The surface this minibinder covered on its target, a CARDB domain-containing protein, was a patch of beta strands and the loops beside them. It was largely hydrophobic, broken up by small polar side chains, exposed backbone and an arginine. The binder, 63 residues long, laid its second and third helices across it.

Target sequence: MAPPPGIGVPSTGTILLTLENPTSAEETVRILIDDSEVAKLTIPAGATQRASLPIGISAGPATPTSLEAVTAGGKRLQQSVTLVPGGAVPVSLRLE

Starting binder: MTEEDLEEIRRARRTMSFDEFHVWSHAKYDELLRRAAAEGRLTPEFQKKLTAYFTQFANEPAA

Backbone model:
Amino acid sequence: MAPPPGIGVPSTGTILLTLENPTSAEETVRILIDDSEVAKLTIPAGATQRASLPIGISAGPATPTSLEAVTAGGKRLQQSVTLVPGGAVPVSLRLE
Amino acid sequence: MTEEDLEEIRRARRTMSFDEFHVWSHAKYDELLRRAAAEGRLTPEFQKKLTAYFTQFANEPAA
């Protein structure tokens, strides 16, 4: 049993994000994972957008990943997501 | 991370469906993380930047 390469290297999971903008205005949304911004999305008025977010997952006990979407107006949507190596977790958020 | 890697990611984003891309990108993201760690270049900033390079949007096109 050889030690795995990259001891301390994060595993990878994916969030499959669906963002609904039901408003009459274009929304720019910052996406934060564990309080660090990883993406900025612009969603047209009345549109729905999907995004694929591969995420490094720390070794150790499975802990929820914090996904947060913050609009330019300061509205915050927060979701706890449990990712597993090789797993894809769908998340839906509605901007209102 | 090389310009060849970035072009490979861009090509995959353009040629694969959203459903195909997220599977492909998981393996490639993992490979690049491992390579960065082996080269002593793995930082939280690198991981965040890498996530951004791999983020693919599948907006509803006008169709």
């Amino acid at each position: 049993m050889a030690p795995p390469p990259g001891i301390g290297v994060p595993s990878t999971g994916t969030i499959l994000l669906t963002l609904e903008n039901p408003t009459s205005a274009e929304e720019t949304v910052r996406i934060l994972i564990d309080d660090s911004e990883v993406a900025k999305l612009t969603i047209p008025a009345g549109a729905t957008q999907r995004a694929s977010l591969p995420i490094g997952i720390s070794a150790g006990p499975a802990t929820p990943t914090s996904l947060e979407a913050v609009t330019a107006g300061g509205k915050r949507l927060q979701q706890s997501v449990t990712l597993v190596p090789g797993g894809a977790v769908p998340v839906s958020l509605r901007l209102e | 991370m090389t310009e060849e890697d970035l072009e490979e990611i861009r090509r995959a984003r353009r040629t694969m469906s959203f459903d195909e891309f997220h599977v492909w990108s998981h393996a490639k993201y993992d490979e690049l993380l491992r390579r960065a760690a082996a080269e002593g270049r793995l930082t939280p900033e690198f991981q965040k930047k890498l996530t951004a390079y791999f983020t693919q949007f599948a907006n509803e096109p006008a169709a």

Every structure and outcome here was predicted by computer, and none was measured. Each mutant was built on the best design so far, the current lead, and compared with it.

## Mutant 1: H26G, D30E, L42Y, T51P

In the starting binder, His26 touched target Thr12 and Gly86, Asp30 hydrogen-bonded to Thr12, and Leu42 rested on target Pro10. Binder Thr51 met target Val38 and bonded to the Pro54 backbone. The predicted outcome of replacing all four was a heavy loss. No reliable binding pose emerged. Glycine and proline both destabilize helices, which made them plausible but unproven culprits.

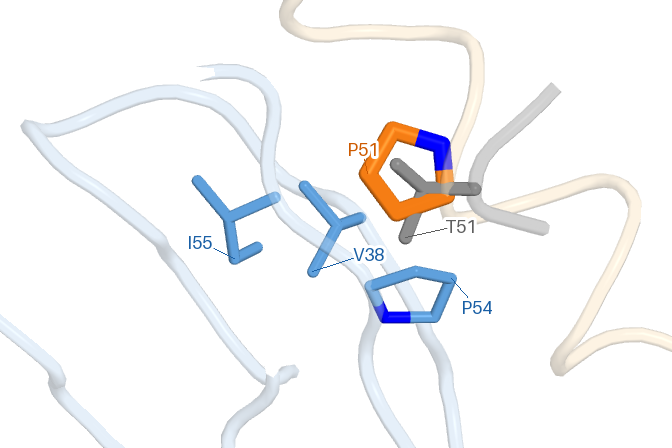
T51P, with the old side chain in gray, the new one in orange, and target Val38, Pro54 and Ile55 in blue. Only one of the repeated predictions is pictured each time, with dashes for its possible hydrogen bonds; the text counts only contacts that most of the models share.

## Mutant 2: R14A, D30S

Binder Arg14 had no lasting contact with the target, while Asp30 bonded to target Thr12. The pair made the modelled binder stickier, and this mutant became the current lead. Ala14 stayed off the interface, Ser30 kept the bond, and binder His22 and Ala58 gained hydrogen bonds to target Ser52. A small, neutral partner may have suited Thr12 better, though neither edit was tested alone.

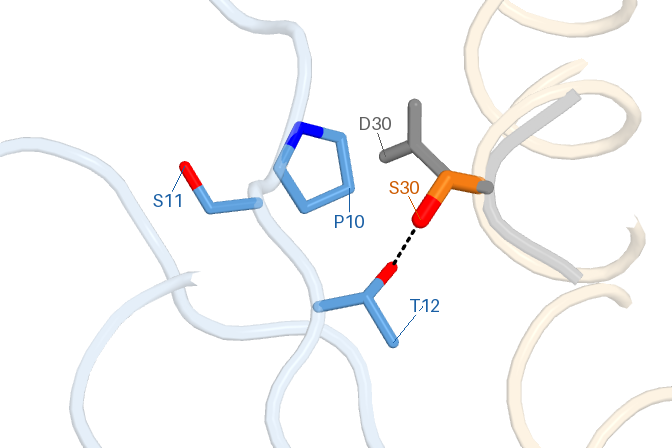
D30S beside target Pro10, Ser11 and Thr12.

## Mutant 3: T51A

Binder Thr51 sat against target Val38 and hydrogen-bonded to the Pro54 backbone. With alanine there, predicted binding deteriorated sharply. Ala51 only grazed Pro54. Threonine offers a hydroxyl for bonding and a methyl for packing, and this spot apparently depended on that combination.

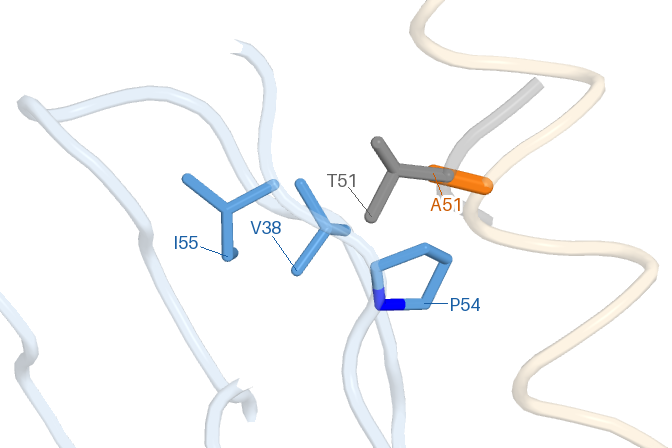
T51A beside target Val38, Pro54 and Ile55.

## Mutant 4: A58Y, E60Y

Binder Ala58 and Glu60 made backbone hydrogen bonds with target Ser52 and Arg50, respectively, and Glu60 also formed a salt bridge with that arginine. The two tyrosines compromised predicted affinity. Tyr58 lay against target Ala51 and Ser52 without the backbone bond, and Tyr60 found no steady partner. Added bulk seemed a poor trade for well-placed polar contacts.

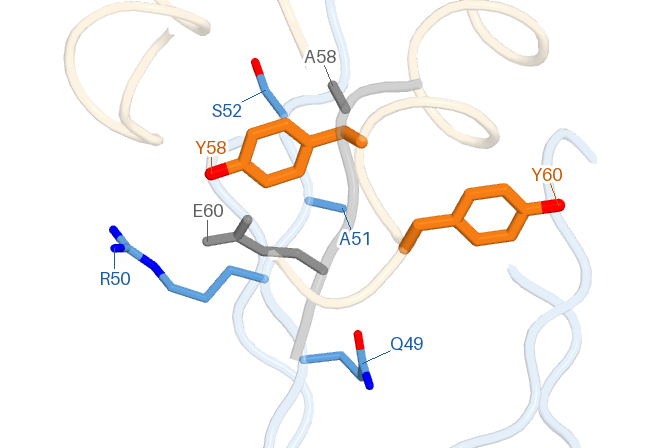
A58Y and E60Y along target Gln49, Arg50, Ala51 and Ser52.

## Mutant 5: L33I

Binder Leu33 leaned on target Pro10. Swapping it for isoleucine left the computed hold about as it was, and the edit was not kept. Ile33 touched the same proline, suggesting that either hydrophobic shape could cover the ring.

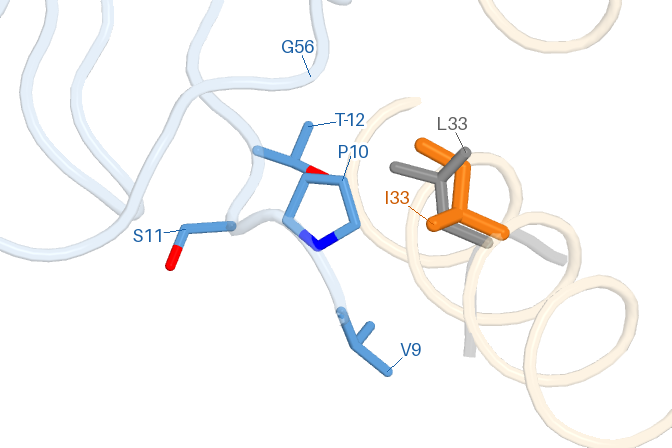
L33I near target Val9, Pro10 and Thr12.

## Mutant 6: D19A

Binder Asp19 formed a salt bridge with target Arg50. Under D19A, predicted affinity held steady, and the current lead stayed. Ala19 lost the bridge and made no lasting contact. Exposed charge pairs often contribute little because water competes for them, and binder Glu60 already engaged this arginine.

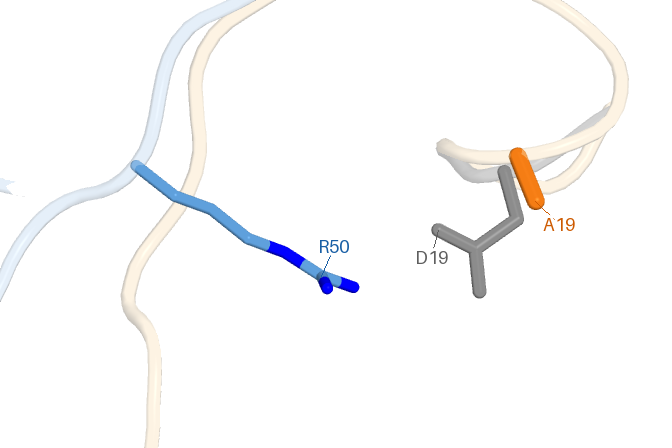
D19A opposite target Arg50.

## Mutant 7: A14R, S30D, Y53I, T55A

Two edits restored starting residues, and two changed the third helix. Binder Ala14 and Tyr53 had no steady contacts, Ser30 bonded to target Thr12, and Thr55 skimmed the target around Val38 and Leu53. Against the current lead, the computed result was a loss.

Asp30 still bonded to Thr12, Arg14 and Ile53 stayed clear, and Ala55 remained marginal. The binder's His22 and Ala58 lost their bonds to target Ser52, consistent with undoing mutant 2, though the other edits may have contributed.

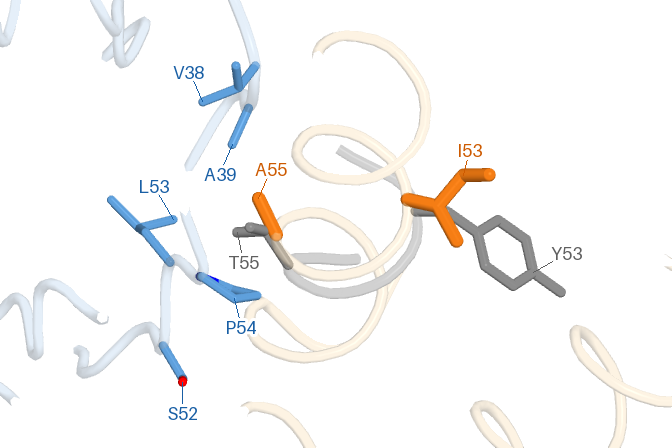
T55A and Y53I with target Val38, Ala39, Ser52, Leu53 and Pro54.

## Mutant 8: Y29F

Binder Tyr29 nestled against target Thr12, Pro54 and Ile55 and hydrogen-bonded to the Gly56 backbone. Removing its hydroxyl made the binder stickier in the prediction, and the edit was carried forward. Phe29 kept the packing without the bond. The ring was probably what mattered, and the hydroxyl may have cost more to pull out of water than its bond repaid.

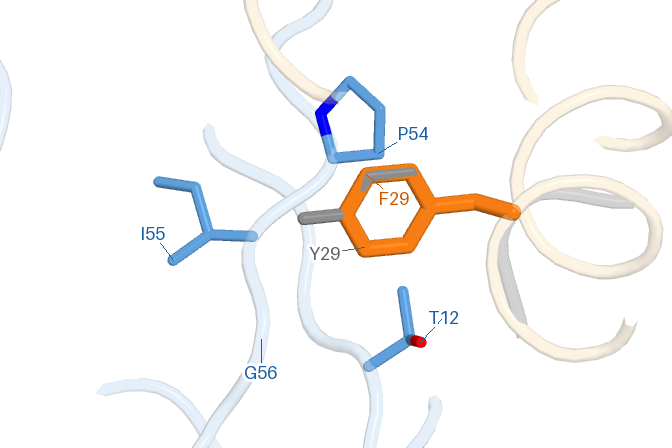
Y29F among target Thr12, Pro54, Ile55 and Gly56.

## Mutant 9: S25G

Ser25, in the binder's second helix, made no regular contact with the target. After the change to glycine, modelled binding deteriorated badly. Gly25 had no partner either, but distant contacts shifted, and binder Ala58 let go of target Ser52. Glycine's flexibility may have weakened the helix that supported the interface.

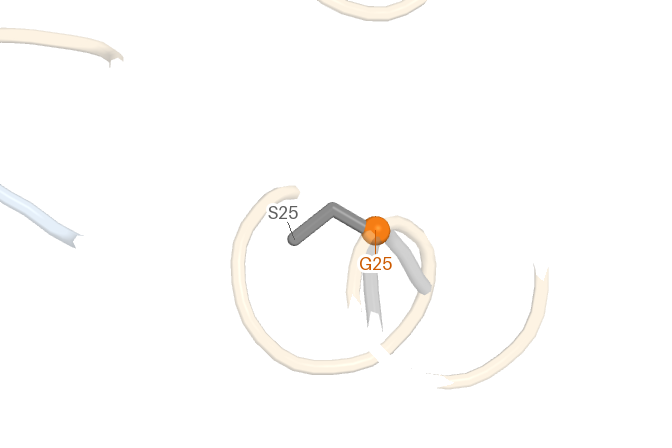
S25G, with no target residue near enough to be drawn.

## Mutant 10: F18A, H26F, F29V, E60D

Binder Phe18 covered target Arg50, Ala51 and Ser52, and His26 bonded to the target's Thr12 backbone. Phe29 sat on target Thr12, Pro54 and Ile55, while Glu60 paired with Arg50. Together, the edits severely compromised expected affinity. The binder could not be placed with confidence. Shrinking two aromatic side chains probably removed important packing, but the blame could not be divided.

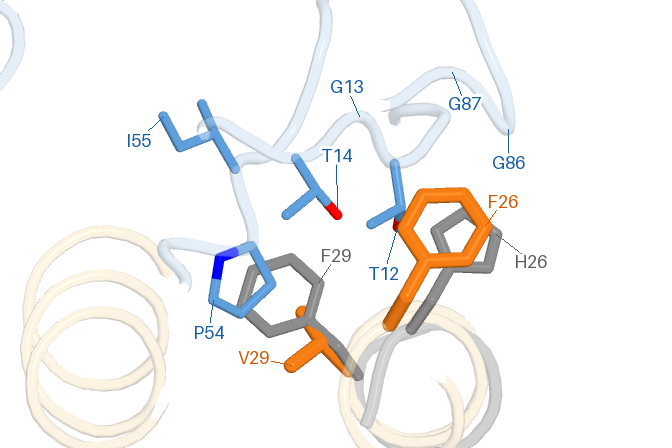
H26F and F29V, overlaid on the earlier design's pose, near target Thr12, Pro54, Ile55 and Gly86.

## Mutant 11: H26E, R41K, T55A, F57I

Binder His26 bonded to the backbone of target Thr12 and touched Gly86, and Thr55 now rested on target Ala39. Binder Arg41 and Phe57 had no steady partners. The edits left the predicted hold tighter, and all four joined the current lead.

Glu26 lay against Thr12 without the bond, Ala55 only brushed the target, and Lys41 and Ile57 stayed clear. Binder Phe18 regained an earlier contact with target Leu16, but the contacts offered no clear explanation for the gain.

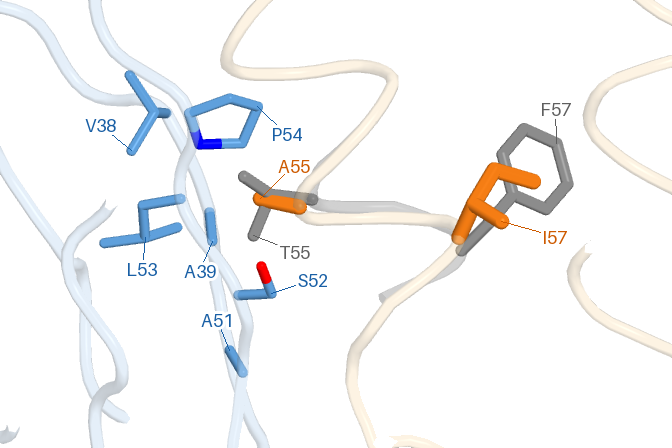
T55A and F57I with target Val38, Ala39, Ala51, Ser52 and Leu53.

## Mutant 12: N59Q

Asn59, in the binder's tail, touched target Leu41 and Ala51 and hydrogen-bonded to Gln49. Under N59Q, computed affinity went down. Gln59 kept Leu41 and Gln49 but lost Ala51. The backbone bond to target Ser52 also disappeared, and the one to target Thr48 slipped from binder Ala62 to Ala63. The extra methylene seemed to push the tail out of alignment.

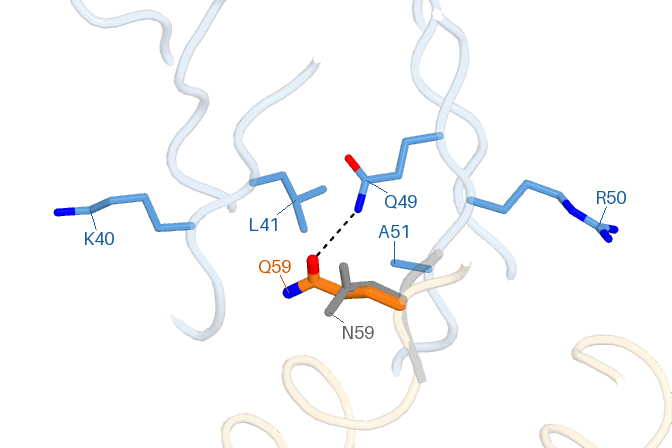
N59Q beside target Leu41, Gln49 and Ala51.

## Mutant 13: S30E, F54A, N59L, E60P

Binder Ser30, Asn59 and Glu60 bonded to target Thr12, Gln49 and Arg50, respectively, and Phe54 lay on target Pro54. The predicted outcome was a large loss. Glu30 hardly reached the target, while Ala54 still touched Pro54. Leu59 and Pro60 merely rested on target Leu41 and Gln49. Lost polar contacts were a likely cause: proline, for example, has neither a backbone NH nor a charge to offer Arg50.

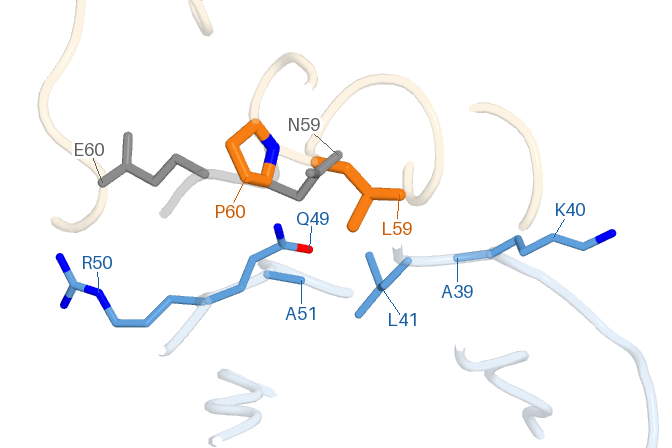
N59L and E60P near target Leu41, Gln49 and Arg50.

## Mutant 14: F29M, S30A, L33F, Q47F

Binder Phe29 covered target Thr12, Pro54 and Ile55, and Ser30 bonded to Thr12. Leu33 sat on target Pro10, which binder Gln47 only grazed. These edits rendered the modelled binder far less sticky. With no dependable pose, the cause was uncertain, but losing a ring and a hydroxyl while adding bulk nearby may have spoiled the fit.

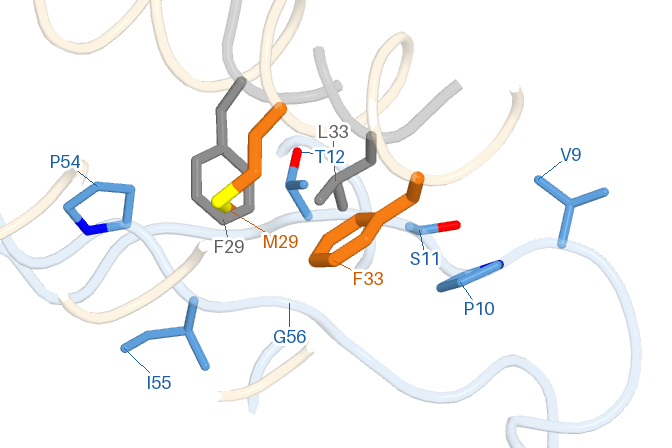
F29M and L33F with target Pro10, Thr12, Pro54 and Ile55.

## Mutant 15: F18W, E26S, K48S, P61H

Binder Phe18 spanned target Leu16 and Arg50 through Ser52, and Glu26 touched target Thr12. Lys48 bonded to target Ser36, and Pro61 skimmed target Thr48 and Gln49. Predicted binding deteriorated steeply.

Trp18 missed Leu16, both serines made only glancing contact, and His61 had no steady partner. Backbone bonds to target Arg50 and Ser52 also vanished, perhaps because the larger ring displaced the binder's tail, although W18 was never tested alone.

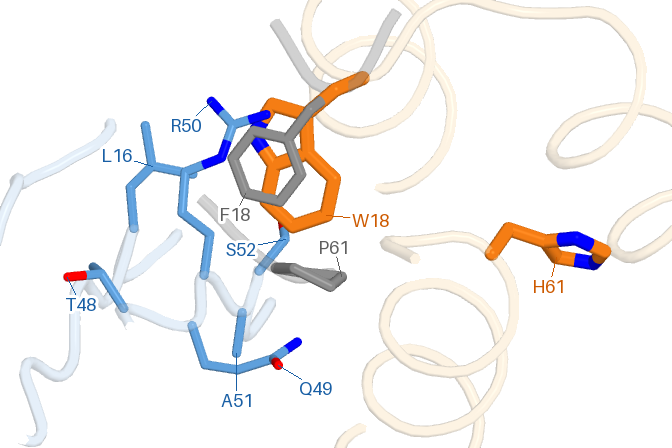
F18W and P61H near target Leu16 and Thr48 through Ser52.

## Mutant 16: F18Y, F54H

Binder Phe18 lay across target Leu16 and Arg50 through Ser52, and Phe54 rested on target Pro54. The two edits greatly compromised predicted affinity, and no convincing pose remained. Both kept a ring but made it more polar, suggesting that at least one position needed a nonpolar surface, for the interface or for the binder's own fold.

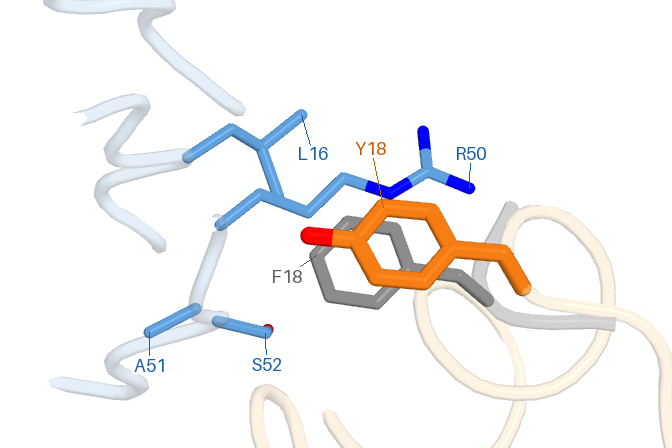
F18Y, overlaid on the earlier design's pose, beside target Leu16, Arg50, Ala51 and Ser52.

## Mutant 17: K49R

Lys49, in the binder's third helix, had no lasting target contact. Arginine left the modelled hold essentially unchanged and was not adopted. It also stayed off the interface, so exchanging one positive side chain for another probably mattered little.

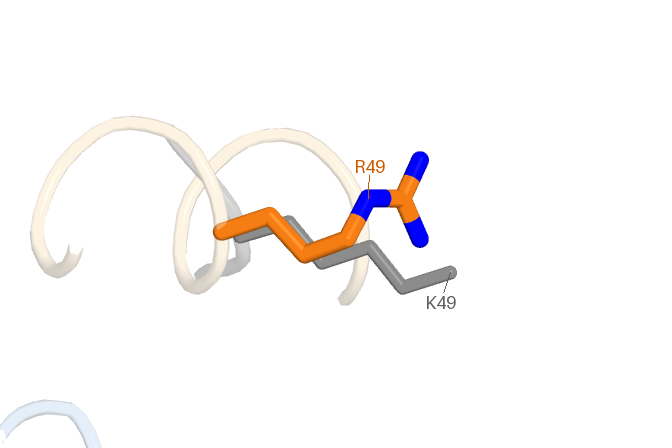
K49R, with no target residue close enough to appear.

## Mutant 18: A37E, T43S, A58S

Binder Ala37 just reached target Val9, Thr43 had no steady partner, and Ala58 shared a backbone bond with target Ser52. Under these edits, predicted affinity went up, and all three were kept.

Glu37 settled against Val9, Ser43 stayed clear, and Ser58 bonded to the Ser52 backbone through its side chain. Binder Thr51 and Ala55 also gained contact with target Leu53. Glutamate's longer reach and serine's hydroxyl could each have helped.

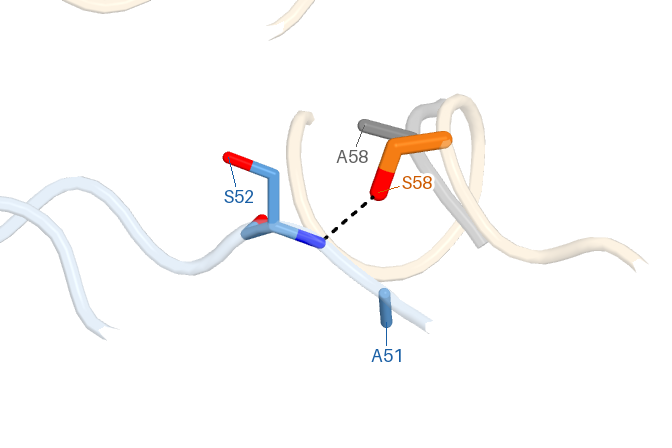
A58S beside target Ala51 and Ser52.

## What this target wants

Mutant 18 was the best design overall, with a confidently modelled interface and far better predicted binding than the start. It carried R14A, H26E, Y29F, D30S, A37E, R41K, T43S, T55A, F57I and A58S.

Final binder: MTEEDLEEIRRARATMSFDEFHVWSEAKFSELLRRAEAEGKLSPEFQKKLTAYFAQISNEPAA

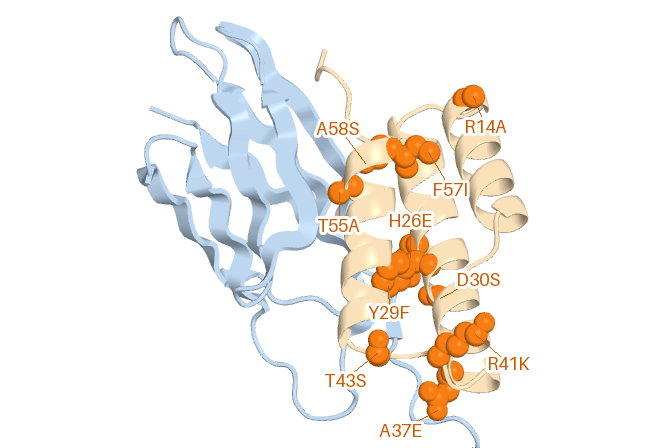
The final complex, with the target in pale blue, the binder in pale orange, and side chains that differ from the start as orange spheres.

The predictions favored hydrophobic packing combined with compact hydrogen-bonding side chains. Single edits gave the clearest evidence: phenylalanine at binder position 29 against target Thr12, Pro54 and Ile55, threonine at 51 for the Pro54 backbone, and asparagine at 59 beside target Gln49. Either leucine or isoleucine at 33 covered target Pro10, and the salt bridge from position 19 was dispensable.

Grouped edits pointed, less firmly, to phenylalanines at binder positions 18 and 54, serines at 30 and 58 for target Thr12 and Ser52, and glutamate at 60 for target Arg50. Many weaker mutants lost the bond to the Ser52 backbone, so the tail's alignment along that strand appeared worth protecting.

The predictions argued against glycine at helical position 25, alanine at 51 and a longer side chain at 59. More tentatively, they disfavored other helix-breaking residues, bulky side chains at 58 and 60, and smaller or more polar replacements for the phenylalanines that carried the interface.